# Fitting a nanobody to human SPTBN5

A phenylalanine on a strand is the only aromatic residue in the site studied here, on human spectrin beta chain, non-erythrocytic 5 (SPTBN5). The binder is a nanobody with recognition loops CDR1, CDR2 and CDR3. All structures and outcomes are computed predictions, with nothing measured.

Target sequence: TPTMEGSLEFKQHLLPGGRQPSSSSWDSCRGNLQGSSLSLFLDERMAAEKVASIALLDLTGARCERLRGRHGRKHTFSLRLTSGAEILFAAPSEEQAESWWRALGSTAA

Starting nanobody: DVQLVESGGGLVQPGGSLRLSCAASGRTFSYYAVGWFRQAPGKEREFIGAISWSGGSTYYAVSEKGRFTISRDNSKNTLYLQMNSLRPEDTAVYYCAAKSGYTFELPTEYDYWGQGTLVTVSS

Predicted structure:
């Protein structure tokens, strides 16, 4: 049973090792948080099938921060992984961004 | 579950340009991150770059930055590699590859590979 799931936009800000991508833009996805793992899927159908995800993020030791009005989105938070990767997320509303931030923060601890 | 076929290789003079295509069939192409690799005779397969499933994010090997451009057209199930300012050391078999799963940069986890297309850069 997932701790949380819902629509998100995400953007790869830093790659593993802390390197910047050559270019990066926001993509839509559906997030599914279970245990210490956050899975990203292209859409609800892909998520429901659970056959594959476009990303599986291990949250052990990760840091989650709320952001304000940067990178062209309003309801944002960031997720910094121990690998050095950093992914930015945007939720459809401030309430949902807060819920994600709280859920991710408690899981990463 | 996805089949990949490269095309567009051939002989080109130094300083020239070439556009490679990778046609995908099978499962929906838009579910995959895709990348380009190359292998020169006697060398290990070398990562060139990759592009996210949507095309919104791209990643290039440091050595290839600025000369090569990766793009995709999901409506045509096709991945492209535009190569400019070609040099004799770019001579290689070029492969497209696709993956499902995580991260855009780590090429060692690509699951599906094309057969390759030969590019020869020589005068």
């Amino acid at each position: 049973t997932p701790t949380m799931e819902g629509s998100l936009e995400f953007k790869q800000h830093l790659l593993p090792g802390g390197r910047q991508p050559s270019s990066s833009s926001w993509d839509s996805c559906r997030g599914n948080l279970q245990g210490s793992s956050l899975s990203l899927f292209l859409d609800e159908r892909m998520a429901a099938e659970k056959v594959a995800s476009i990303a599986l993020l291990d949250l052990t030791g990760a840091r989650c921060e709320r952001l304000r009005g940067r990178h062209g989105r309003k309801h944002t938070f960031s997720l910094r992984l121990t690998s050095g990767a950093e992914i930015l997320f945007a939720a459809p509303s401030e309430e949902q961004a807060e819920s994600w931030w709280r859920a991710l923060g408690s899981t990463a601890a | 579950d996805v089949q990949l076929v490269e095309s567009g290789g051939g002989l080109v003079q130094p300083g020239g340009s070439l556009r490679l295509s990778c046609a995908a069939s099978g499962r929906t192409f838009s579910y995959y991150a895709v990348g380009w690799f190359r292998q020169a005779p006697g060398k290990e397969r070398e990562f060139i770059g990759a592009i996210s499933w949507s095309g919104g994010s791209t990643y290039y090997a440091v050595s290839e930055k600025g000369r090569f451009t990766i793009s995709r057209d999901n409506s045509k199930n096709t991945l492209y590699l535009q190569m400019n300012s070609l040099r004799p050391e770019d001579t290689a078999v070029y492969y497209c590859a696709a993956k499902s799963g995580y991260t855009f940069e780590l090429p060692t986890e690509y699951d599906y590979w094309g057969q390759g297309t030969l590019v020869t850069v020589s005068s």

Residues are numbered sequentially along each chain, not by an antibody scheme. Every mutation is in the binder, and each mutant is compared with the reference, the best design so far. The first reference is the starting nanobody, which has no reliable placement on the target.

## CDR1, CDR2 and the middle of CDR3

Problem 1. What do Y31S in CDR1, S52M in CDR2 and Y102F in CDR3 do together?

Solution. Computed binding stays equally poor, and the reference is kept. The mutant sheds a ring at 31, lengthens 52 and loses a hydroxyl at 102, but has no dependable contacts to interpret.

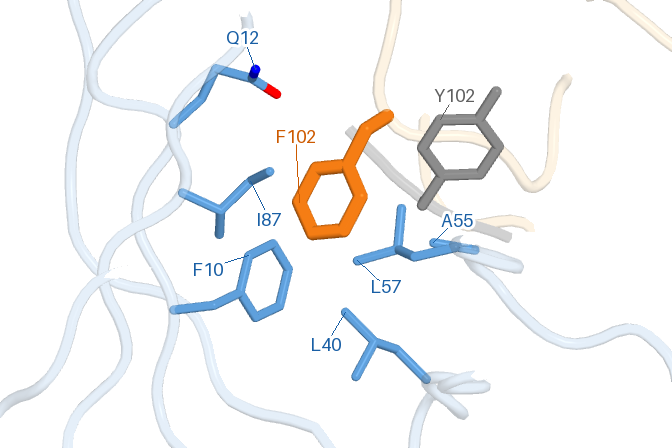
Y102F, with the old binder overlaid on the new pose, shows the old side chain in gray, the new in orange, and target F10, Q12, L40, A55, L57 and I87 in blue. Each close-up shows one of several predicted models, with close polar atoms joined by dashes; the description keeps to bonds found in a majority of the models.

Problem 2. How does S52L fare alongside Y102F?

Solution. It is predicted to bind just as poorly as the reference. With branched, hydrophobic leucine at 52, the placement remains uncertain.

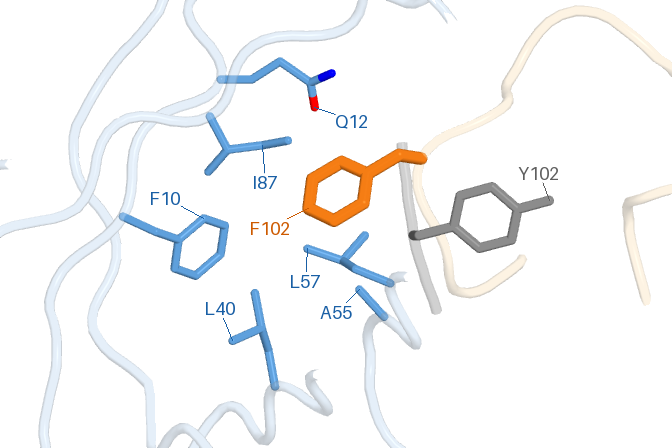
Y102F is overlaid near target F10, Q12, L40, A55, L57 and I87.

Problem 3. What follows from Y31S with S52T?

Solution. The prediction is no better. Threonine keeps serine's hydroxyl and adds a methyl group, but no clear binding mode emerges.

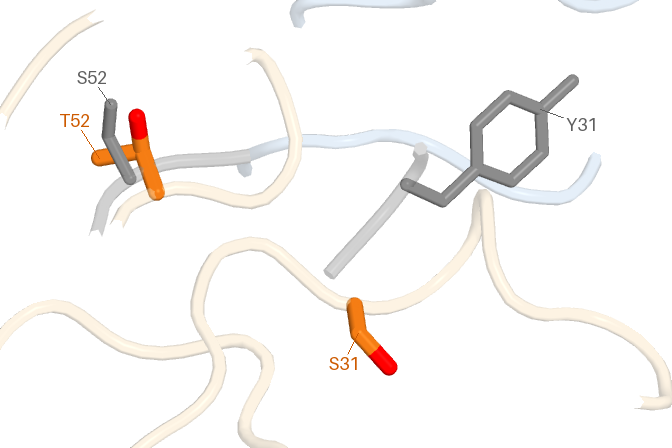
Y31S and S52T are overlaid, with no target residue near enough to draw.

Problem 4. What if Y31S is paired with Y102L?

Solution. Computed binding is again as poor as before. Replacing both aromatic rings with smaller groups leaves the pose unresolved, and the starting nanobody remains the reference.

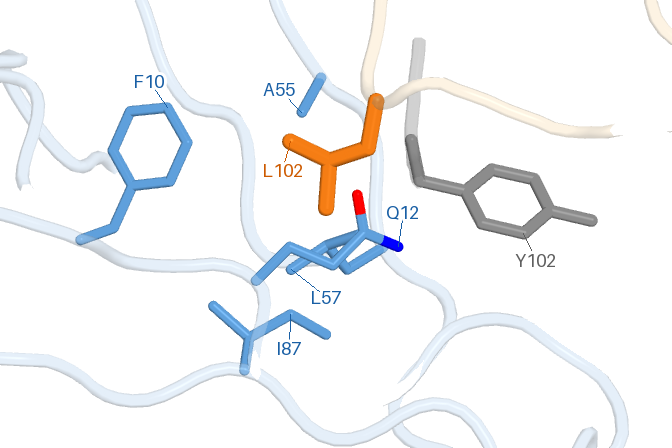
Y102L is overlaid near target F10, Q12, A55, L57 and I87.

Problem 5. What is the effect of S30R and Y31S in CDR1, S57T in CDR2, and Y102F and F104W in CDR3?

Solution. Computed binding goes up sharply, and this mutant becomes the reference. In a now well-defined pose, binder F102 nestles among target F10, Q12, L40, A55, L57 and I87, and its backbone hydrogen-bonds to Q12. This largely hydrophobic patch plausibly suits a ring with no hydroxyl to bury.

Binder W104 hydrogen-bonds to target Q12 and leans on L15. Binder T57 lies against target P21 and S24, hydrogen-bonding to the latter. Binder S31 meets target A52 and bonds to its backbone, while binder R30 grazes target L42. No single mutation can take the credit, and Y31S with Y102F is not enough when accompanied by S52M.

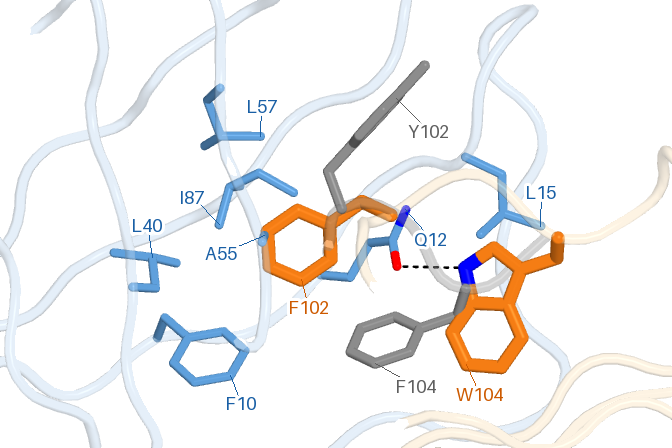
Y102F and F104W are overlaid near target F10, Q12, L15, L40, A55, L57 and I87.

## Backbone pairings and the hydrophobic patch

Problem 6. How does the reference respond to S31L and Y32A in CDR1, T57H and T58H in CDR2, and G101I in CDR3?

Solution. The set is predicted to be severely damaging and is dropped. In the reference, binder T58 pairs backbone to backbone with target S22 and S23, as binder G101 does with target I54. Binder S31 and Y32 rest on target A52, and binder T57 bonds to target S24. The mutant has no trustworthy pose. Bulkier side chains may obstruct these close approaches, though none is tested alone.

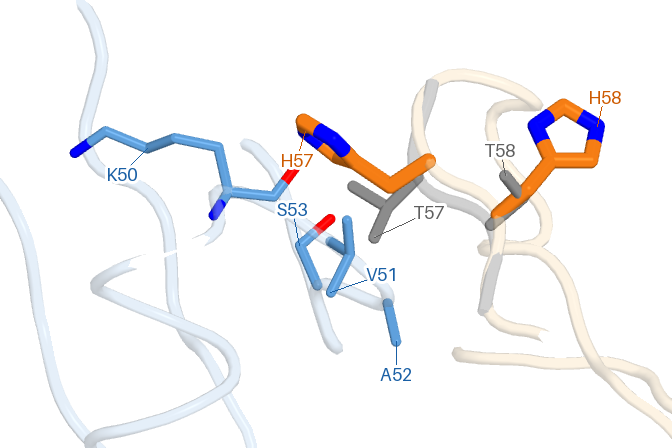
T57H and T58H are overlaid near target K50, V51, A52 and S53.

Problem 7. What happens when R30S, T57S and F102Y restore the starting residues at those positions?

Solution. Computed binding goes down steeply, so the reference stands. The placement turns uncertain, showing that binder S31 and W104 cannot secure it by themselves. Tyrosine's hydroxyl may sit badly in the patch around target L57 and I87. However, the binder also loses a methyl group at 57, near target P21, and the arginine near target L42.

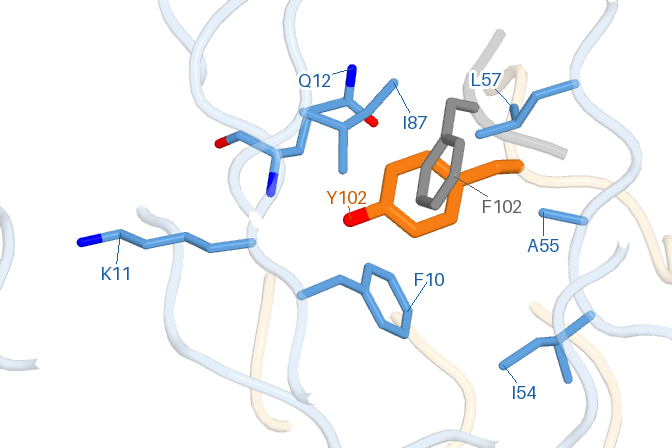
F102Y is shown with target F10, K11, Q12, I54, A55, L57 and I87.

Problem 8. What comes of R27W and T28F in CDR1, S52Y in CDR2 and W104K in CDR3?

Solution. The mutant is predicted to bind far worse and is set aside. In the reference, binder R27 forms a salt bridge with target E49, binder T28 touches target A52, and binder S52 skims target D27. Large rings may not fit there, and lysine cannot offer tryptophan's flat face to target L15. With the pose now unreliable, either explanation is tentative.

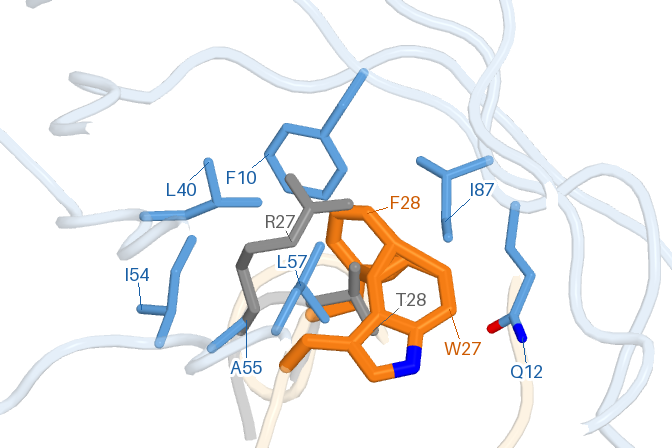
R27W and T28F are overlaid, with target F10, Q12, L40, I54, A55, L57 and I87 drawn.

## Around target D27 and M46

Problem 9. What results from R27F and V34M in CDR1, A50G and S54R in CDR2, and S100T in CDR3?

Solution. The combination is predicted to be advantageous and becomes the reference. Where binder S54 offers a hydrogen bond to target D27, R54 lies along that aspartate, forms a salt bridge with it and bonds to the backbone of target S28 and L42. Arginine's reach and positive charge seem well matched to this spot.

Binder T100 settles against target I54, which serine only brushes, and binder R30 sits more firmly on target L42. R27F gives up the bridge to target E49 but removes a like charge near target R45. Binder positions 34 and 50 make no lasting contact. S54R is an appealing explanation, but it is not isolated.

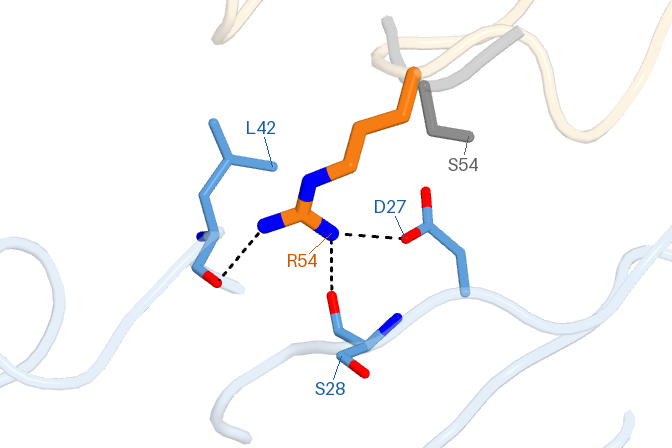
S54R is shown with target D27, S28 and L42.

Problem 10. How do T28L and M34V in CDR1, E64V in the framework and T103S in CDR3 change things?

Solution. Computed binding goes up, and all four are carried forward. Binder position 28 shifts from target A52 to the helix residue M46, a natural hydrophobic partner for leucine. Binder S103 touches target P16 more lightly than threonine does, and binder W104 gains packing against target L15. Binder S31 loses its bond to target A52, while positions 34 and 64 have no steady partner. The individual contributions cannot be separated.

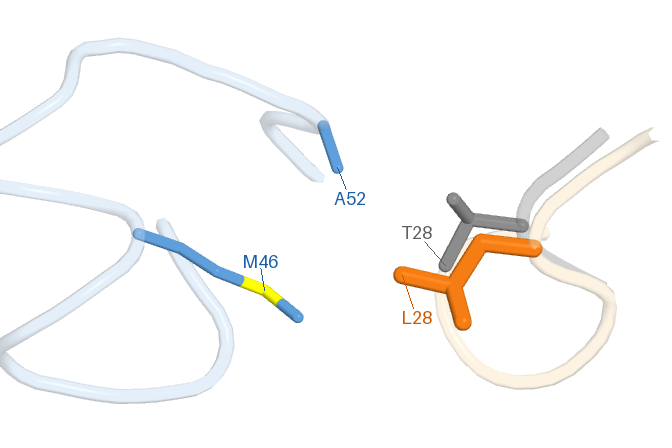
T28L is shown with target M46 and A52.

## The end of CDR3 and the CDR1 edge

Problem 11. What does T108S in CDR3 do alone?

Solution. It is predicted to be tolerated, with no gain, and is not kept. Neither residue engages the target steadily. Binder L28 loses contact with target M46, at no evident cost.

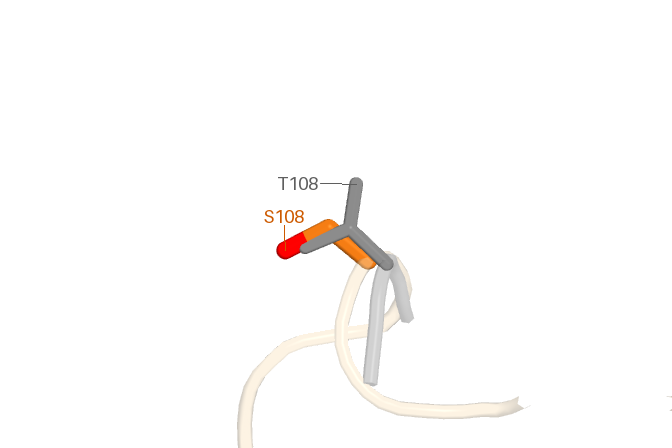
T108S is shown, with no target residue near enough to draw.

Problem 12. And what about E109D, next along CDR3?

Solution. Computed binding is essentially unchanged, and the reference stays. The acidic side chain shortens, with no stable target contact in either form. Binder R54 loses its bond to the backbone of target L42, suggesting that this bond is dispensable.

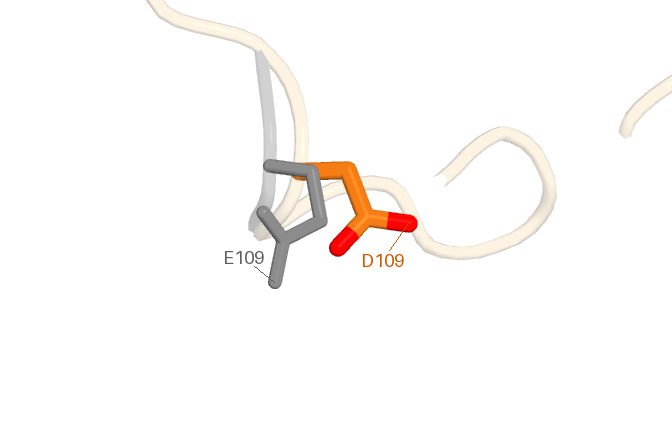
E109D is shown, with no target residue near enough to draw.

Problem 13. What if E109D comes with L28I in CDR1?

Solution. This mutant is predicted to bind slightly better and becomes the reference. Isoleucine keeps leucine's contact with target M46, and binder S31 regains its bond to the backbone of target A52. Since E109D alone is neutral, L28I is the likelier cause, perhaps because branching nearer the backbone adjusts the loop.

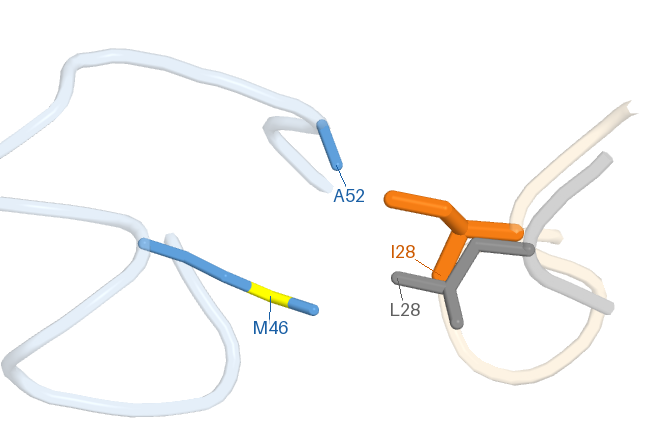
L28I is shown with target M46 and A52.

## Beside target A52, S25 and P16

Problem 14. What do S31V in CDR1 and G56Y in CDR2 bring?

Solution. The pair is predicted to be tolerated, leaving the reference in place. Binder V31 trades the hydrogen bond to target A52 for wider nonpolar contact across L42, M46 and A52. Binder Y56 keeps the backbone pairing with target S25 and adds contact with D27. Binder T57 gains a bond to target S24, but binder T58 loses one to target S23 and binder R30 leaves target L42. Gains and losses appear to cancel.

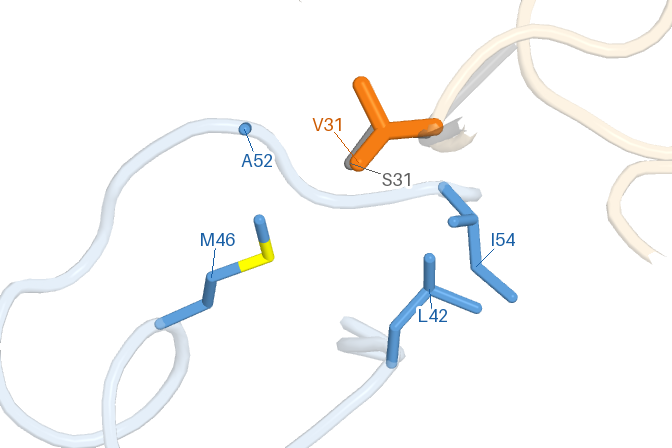
S31V is shown with target L42, M46, A52 and I54.

Problem 15. What does S103I in CDR3 do alone?

Solution. It is predicted to be strongly damaging and is discarded. Serine lightly touches target P16, and isoleucine only skims L15 and P16. Meanwhile, neighboring binder F102 loses its contact with target F10 and its backbone bond to Q12, and binder T100 leaves target I54. New contacts from binder W53, R54 and T57 do not compensate. Threonine at 103 is also branched yet supports a defined pose, so isoleucine's extra bulk or missing hydroxyl probably disturbs the loop.

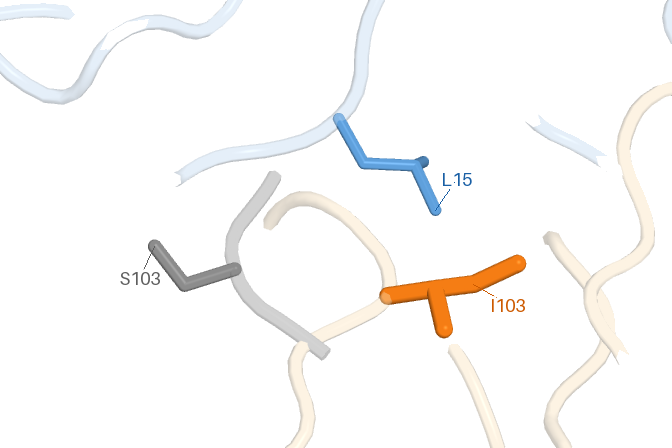
S103I is overlaid near target L15.

## The whole interface

The best design is mutant 13, which has a confidently modelled interface and is predicted to bind far better than the start.

Final sequence: DVQLVESGGGLVQPGGSLRLSCAASGFIFRSYAVGWFRQAPGKEREFIGGISWRGGTTYYAVSVKGRFTISRDNSKNTLYLQMNSLRPEDTAVYYCAAKTGFSWELPTDYDYWGQGTLVTVSS

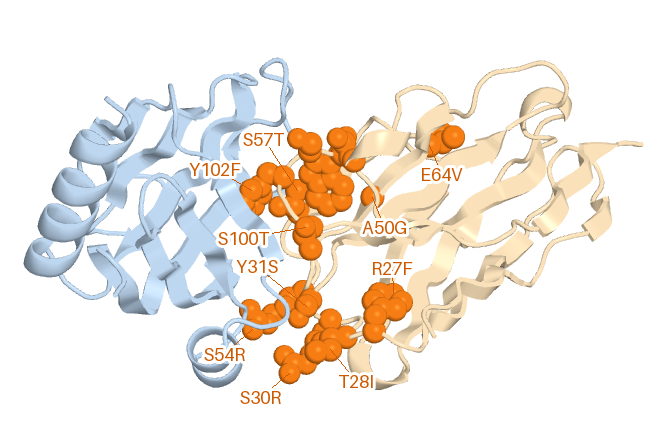
The final complex shows the target in pale blue and the binder in pale orange, with side chains that differ from the start as orange spheres.

In CDR3, the predictions favor phenylalanine at binder 102 for the hydrophobic patch around target F10, and tryptophan at 104 beside target Q12 and L15. A small polar residue belongs between them. Binder T100 and G101, together with W53 of CDR2, meet target I54, while acidic binder E105 pairs with target R19.

In CDR2, they favor arginine at binder 54 facing target D27, with threonines at 57 and 58 in a stretch that hydrogen-bonds along target S22 to S25. In CDR1, they favor an aliphatic residue at 28 against target M46, arginine at 30 by target L42 and D43, and a compact residue at 31.

The clearest thing to avoid is isoleucine at binder 103. Tyrosine at 102, lysine at 104 and bulky residues at 52, 57, 58 or 101 are also suspect, although that evidence comes only from combined mutations.